# A nanobody against an aryl-sulfate sulfotransferase

Target, an aryl-sulfate sulfotransferase from Alphaproteobacteria, possibly a single domain: MTLRRHSLTLDGHRTSVAIEDEFWEEIRRIARERGCSVARLVAQVDEARTRDDPPPSLSSALRLFVLAEIKACAAR

Starting nanobody: EVQLVESGGGLVQTGDSLRLSCAASGSDGSIYLTAWFRQAPGKQRELVARVFLGALIYYADFAKVRFTISRDTAKQTVYLQMSSLRPEDTAVYYCAVIVSGDLYWGQGTQVTVSS

Modelled complex:
Amino acid sequence: MTLRRHSLTLDGHRTSVAIEDEFWEEIRRIARERGCSVARLVAQVDEARTRDDPPPSLSSALRLFVLAEIKACAAR
Amino acid sequence: EVQLVESGGGLVQTGDSLRLSCAASGSDGSIYLTAWFRQAPGKQRELVARVFLGALIYYADFAKVRFTISRDTAKQTVYLQMSSLRPEDTAVYYCAVIVSGDLYWGQGTQVTVSS
Repeated sequence: MTLRRHSLTLDGHRTSVAIEDEFWEEIRRIARERGCSVARLVAQVDEARTRDDPPPSLSSALRLFVLAEIKACAAR
Repeated sequence: EVQLVESGGGLVQTGDSLRLSCAASGSDGSIYLTAWFRQAPGKQRELVARVFLGALIYYADFAKVRFTISRDTAKQTVYLQMSSLRPEDTAVYYCAVIVSGDLYWGQGTQVTVSS
């Protein structure tokens, strides 16, 4: 399990995210299911995280997002 | 201990609107996901909508047009505004939250839509 850097363009700017492959693959799956690009999904999470004070890092927000999606999908 | 109380259910006619409320109390941690589910008699519980960090919203396909999830942070309350109700929306509606990695459920509120 290795942190990997993923380069993205968010709102016209190059950004990179360091996240484990297992989480990145889930982000790709969720984006596909929602019919949007990975960059678009990451931008939405990036915007949502700024509501906290202090905001979590983008990598932390993405991991929490993946966790929340999995738990909500498994809920019965 | 987190406690969730749903309210706002009732008996309505086809085409009516209802607003469901979910009040959360007893949380010592941040709520990072809030969701509405529903369960019709004899069917499995299904997602209606969820919101991540108070901002990133996802709706089930059947809910996209007619239902709106929203939050009042001052009251620690999440709402489900339901419009153009149909008999097939008849179900018990449940609120759920994730706090500190654990999923918590309310007891549900009944919505019945007559034709």

The site was mostly helical. Target V45, A48, L64, F65, A68 and A72 offered a nonpolar surface, bordered by charged residues such as R34, R51, E69 and K71. All structures and binding effects were computed, not measured.

Numbering is sequential along each chain rather than by an antibody scheme. Mutations are always in the binder, and each trial was compared with the baseline, the best design up to that point.

## CDR2 and its flanking loops

Trial 1 combined F52->G, A55->Q, L56->W and Y58->Q in CDR2. F52 had rested on target L64, F65 and A68, A55 on A48 and R51, L56 on Q44, V45 and F65, and Y58 on R34. Introduced into the binder, these mutations compromised predicted affinity. No reliable pose emerged, and the four effects could not be separated.

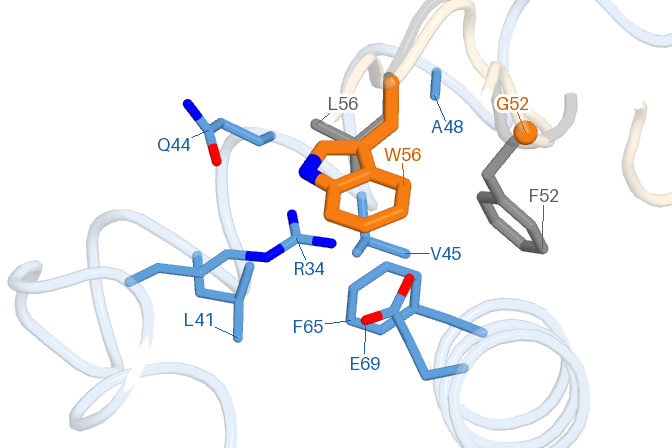
L56->W and F52->G overlaid on the baseline pose near target V45 and F65, with old side chains gray, new ones orange and target residues blue. Throughout, dashed lines are the polar contacts of just the one model drawn; a bond that most other predictions lack is treated as absent in the text.

Trial 2 made F52->L alone, replacing the ring that met target L64, F65 and A68. In this variant, the modelled hold on the target was much weaker. The binder could not be placed confidently, suggesting that a smaller, branched hydrophobe could not stand in for the flat ring.

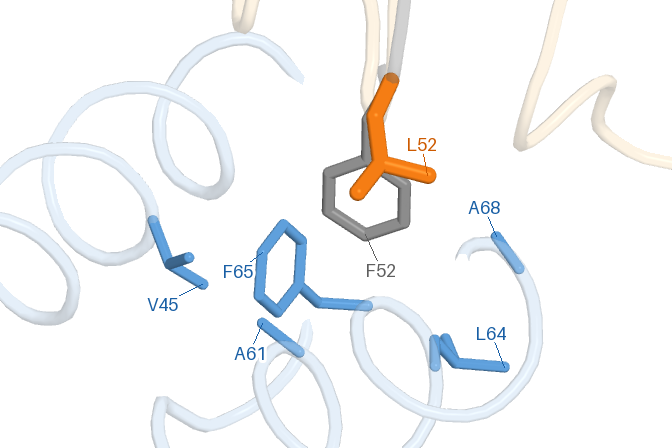
F52->L beside target L64, F65 and A68.

Trial 3 joined F52->W with L53->V and A55->P. Beside F52's nonpolar patch, L53 had lain against target A48 and R49, and A55 against A48 and R51. This sequence was predicted to bind far more loosely. The pose was uncertain, though a bulkier ring or a proline-constrained loop might have spoiled the fit.

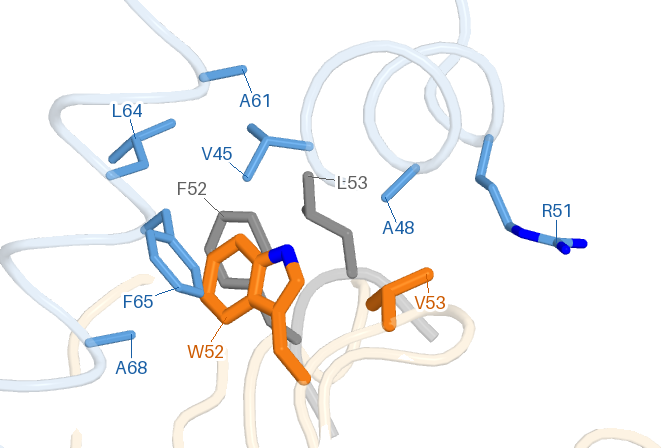
F52->W and L53->V near target A48, L64 and F65.

Trial 4 tested L103->Q in CDR3, where the leucine only grazed target A75. The mutation lowered computed affinity and left no dependable pose. So faint a contact hardly explained the loss; the leucine may have supported the binder's own loop.

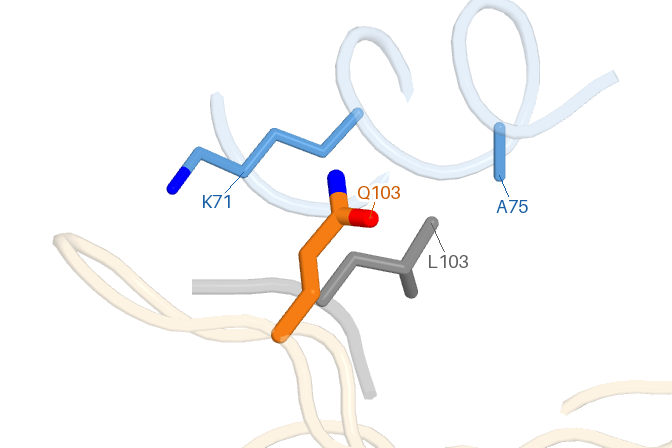
L103->Q near target K71 and A75.

Trial 5 brought together Y32->W, L53->F, G101->R and L103->V. Y32 had touched target L64, L53 had met A48 and R49, G101 had made a backbone hydrogen bond to K71, and L103 had brushed A75. The variant's predicted hold was much weaker. With no trustworthy pose, crowding by the larger side chains was only a guess.

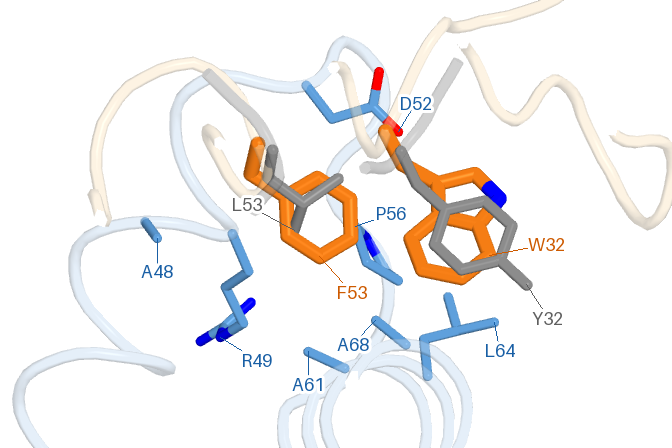
L53->F and Y32->W near target A48, R49 and L64.

## The surface around target A48 and A68

Trial 6 made Y32->I, L33->M, A55->W and G101->E. The old residues had contacted target L64, A68, the A48/R51 pair and K71, respectively. The sequence was modelled to bind about as tightly as the baseline. W55 kept alanine's partners and also packed against and hydrogen-bonded to target E47. I32 and M33 both met A68, which binder F52 no longer reached, and E101 retained the backbone bond. Gains and losses may have cancelled.

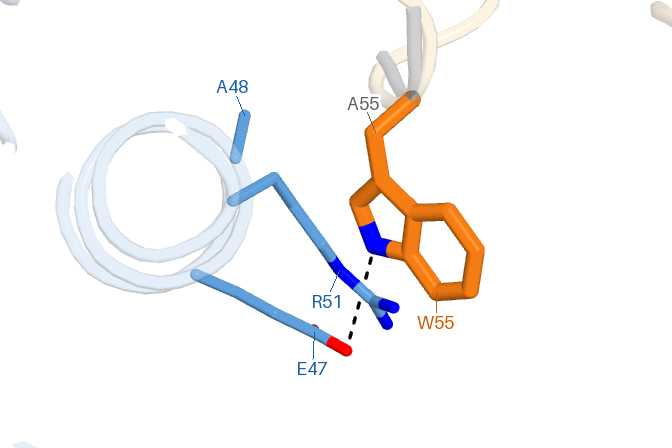
A55->W beside target E47, A48 and R51.

Trial 7 combined F52->W, L56->F and I98->L. F52 and L56 had shared target F65, while I98 in CDR3 had leaned on A68 and K71. Together, the mutations sharply reduced predicted affinity, and no pose was convincing. All three residues stayed hydrophobic, so shape seemed to matter here as well.

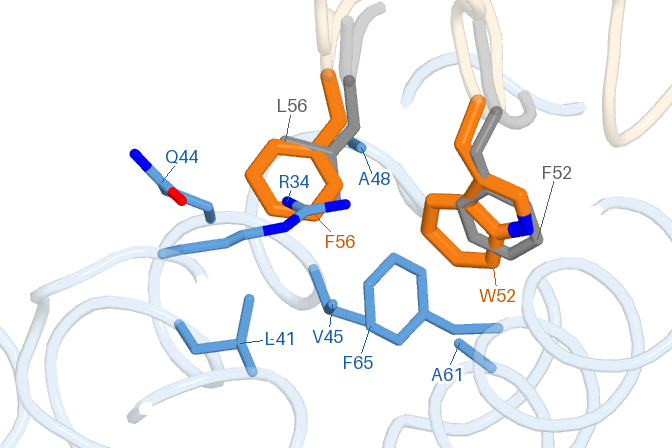
F52->W and L56->F around target V45 and F65.

Trial 8 introduced F52->L, L53->M, I98->Y and L103->F. The originals had spanned the site, from L53 on target A48 and R49, through F52 and I98 on A68, to L103 just reaching A75. The computed hold was far weaker, with no secure placement. F52->L had been damaging alone and could have accounted for this.

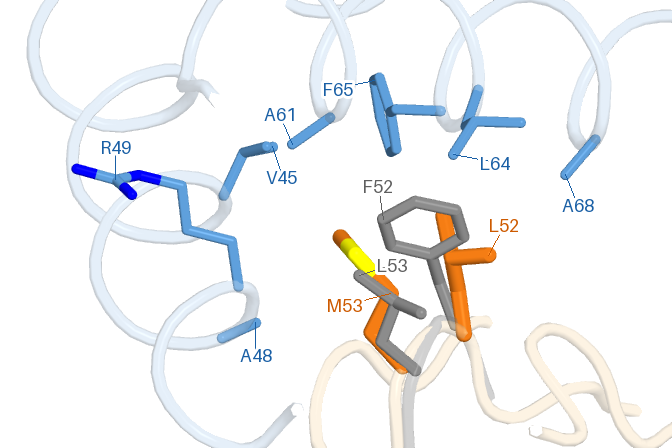
F52->L and L53->M near target A48, R49 and F65.

Trial 9 grouped L33->V, F52->L, G54->S and I98->L. L33, F52 and I98 had all converged on target A68, and G54 had skimmed R51. This sequence was expected to bind much more loosely, and its pose was unresolved. The presence of F52->L again obscured the other mutations.

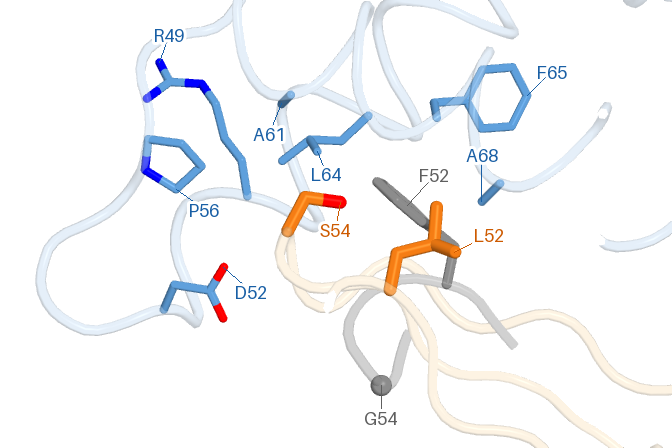
F52->L and G54->S near target D52, L64 and F65.

## The R34 edge and the nonpolar center

Trial 10 changed one CDR2 residue, Y58->H, whose tyrosine had lain against target R34. Introduced into the binder, it greatly improved predicted affinity, and the variant became the baseline. H58 packed against the same arginine, so the contacts did not explain the gain. The smaller ring may simply have fitted this edge better.

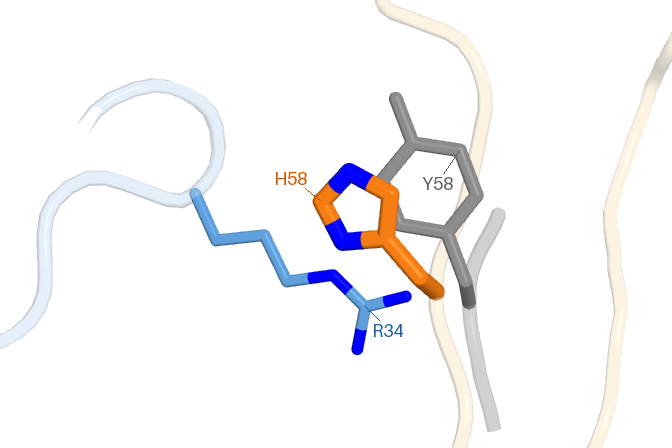
Y58->H beside target R34.

Trial 11 made Y32->W, R50->G and F52->W. Y32 and F52 had shared target L64, and R50 had formed a salt bridge with E69 while sitting near the like-charged R34. The variant's modelled hold was weaker. W32 added target L67, but W52 lost L64 and G50 made no stable contact. Binder L33 left A68, and framework contacts around target A75 and R76 shifted. Losing the salt bridge may have outweighed any relief from repulsion.

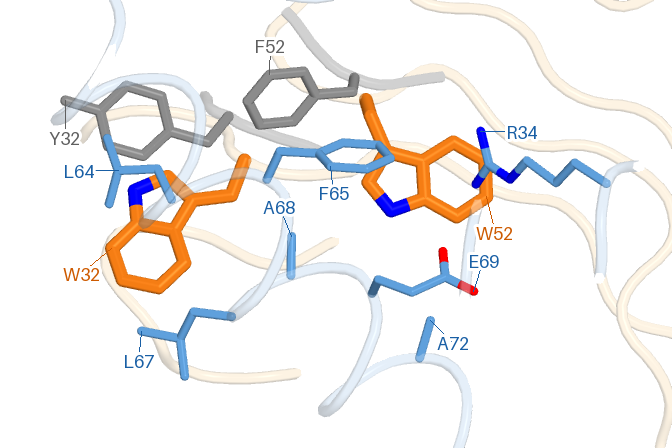
F52->W and Y32->W near target L64, F65, L67 and A68.

Trial 12 combined L33->W, G54->R and A55->T. L33 had touched target A68, G54 had grazed R51, and A55 had packed on A48 and R51. The sequence was predicted to bind more tightly and became the baseline. W33 covered both target A68 and A72, whereas R54 and T55 made only glancing contacts. Binder R45 gained a hydrogen bond to the target A75 backbone, although binder F37, Q44 and F52 each lost a contact. A broad ring over two small alanines was a plausible benefit, but it was not tested alone.

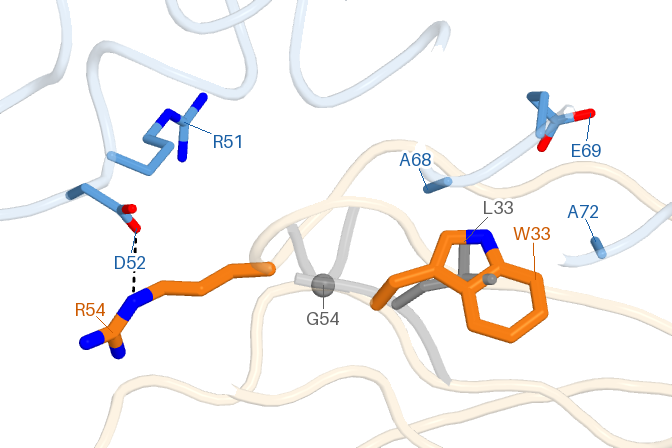
L33->W and G54->R near target R51, D52, A68 and A72.

Trial 13 tested L56->Q, where leucine had packed against target Q44, V45 and F65. The mutation severely compromised computed affinity. Q56 gained a hydrogen bond to target Q44 but lost F65, and binder F37 and W105 came away from A72 and A75. The new bond apparently could not repay the cost of a polar amide on this greasy patch.

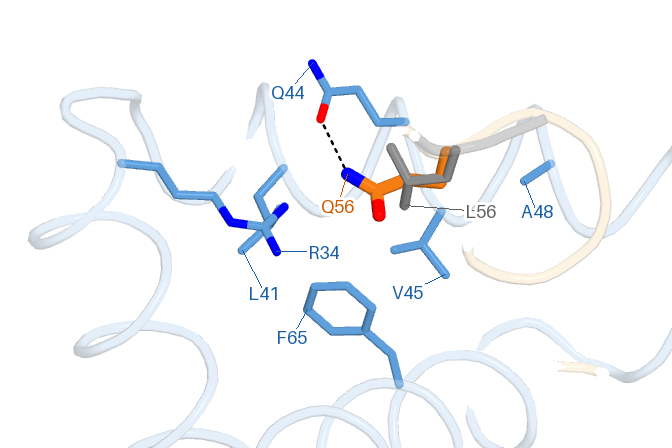
L56->Q beside target Q44, V45 and F65.

## CDR3 and CDR2 across the helices

Trial 14 made D102->E at a CDR3 position without a lasting target contact. The predicted hold was essentially unchanged, and the baseline stayed. Glutamate kept the charge and likewise found no partner.

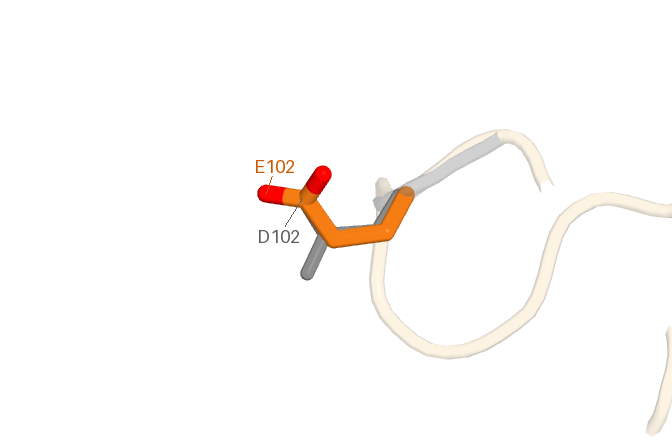
D102->E, with no target residue close enough to be drawn.

Trial 15 joined F52->W, H58->E and G101->F. F52 had met target L64 and F65, H58 had met R34, and G101 had bonded to K71 through its backbone. The sequence was modelled to bind far more loosely. Yet W52 added target V45, A48 and A61, F101 added L64 and L67, and E58 formed a salt bridge with R34. Against that, E58 sat near the like-charged target E69, and binder Y32, F37 and R45 lost contacts. Repulsion or displacement may have outweighed the extra packing.

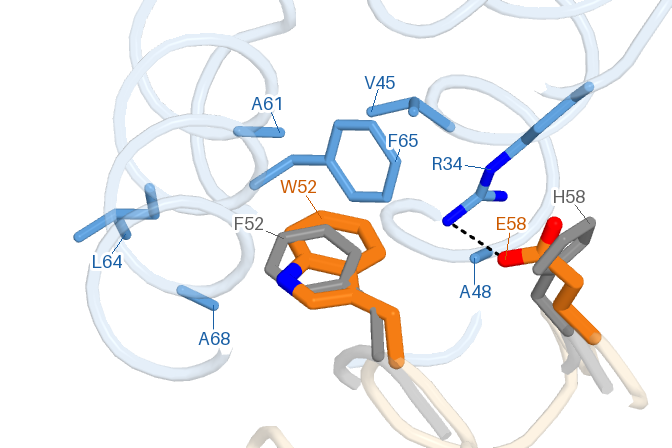
F52->W and H58->E near target R34, V45, A48 and F65.

Trial 16 introduced R54->K, V99->I, S100->K and G101->H. R54 had brushed target R51 and D52, V99 and S100 had no steady partners, and G101 had made its backbone bond to K71. These mutations improved predicted affinity and were carried forward. The only added contact was a light touch from K100 on target L67, too little to explain the gain.

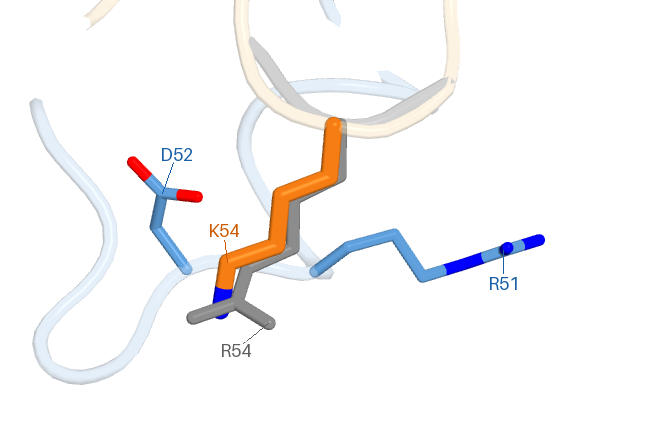
R54->K near target R51 and D52.

Trial 17 combined W33->Y, F52->V and L56->M. W33 had covered target A68 and A72, F52 had contacted A61, L64 and F65, and L56 had met Q44, V45 and F65. The computed hold was much weaker, with no credible pose. Shrinking two central rings probably removed important packing.

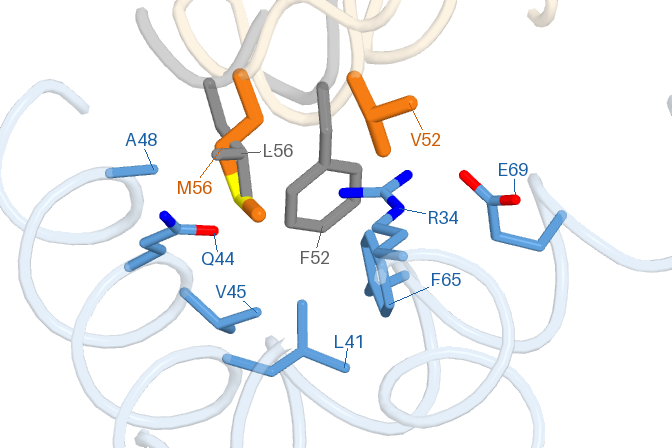
L56->M and F52->V near target V45 and F65.

Trial 18 made H101->F, where histidine had bonded to target K71 through its backbone. The sequence was predicted to bind with similar tightness, so H101 stayed. F101 kept the bond, consistent with an interaction that needed no particular side chain.

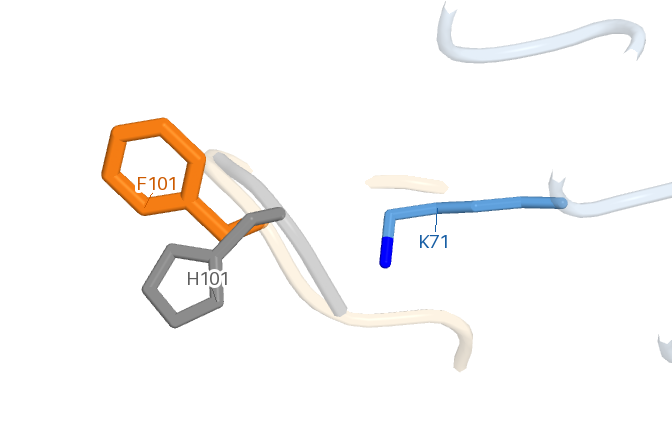
H101->F beside target K71.

## The interface as a whole

The best design came from trial 16 and carried L33->W, G54->K, A55->T, Y58->H, V99->I, S100->K and G101->H. It was predicted to bind far better than the start, with a confidently modelled interface.

Final sequence: EVQLVESGGGLVQTGDSLRLSCAASGSDGSIYWTAWFRQAPGKQRELVARVFLKTLIHYADFAKVRFTISRDTAKQTVYLQMSSLRPEDTAVYYCAVIIKHDLYWGQGTQVTVSS

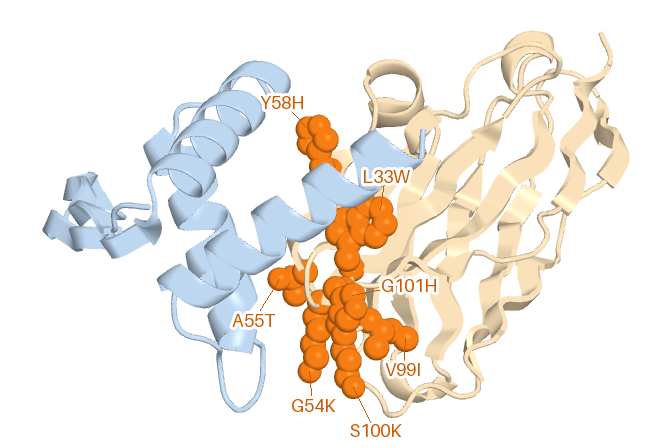
The final complex, with the target pale blue, the binder pale orange and side chains that differ from the start as orange spheres.

The predictions favored a closely fitted hydrophobic center: binder F52 on target A61, L64 and F65, L56 on V45 and F65, and W33 across A68 and A72. Binder Y32, L53 and I98 surrounded it, with framework F37, R45 and W105 covering the target from A72 to R76. At the charged edge, the predictions favored histidine at binder 58 against target R34, and the best design kept R50's salt bridge to E69. Binder position 101 held target K71 through its backbone and accepted varied side chains.

The predictions argued against replacing F52, since every variant that did so fared worse, although only leucine was tested alone. They also disfavored glutamine in place of binder L56 or L103. Extra hydrogen bonds, salt bridges or packing did not ensure better predicted binding when existing contacts were lost.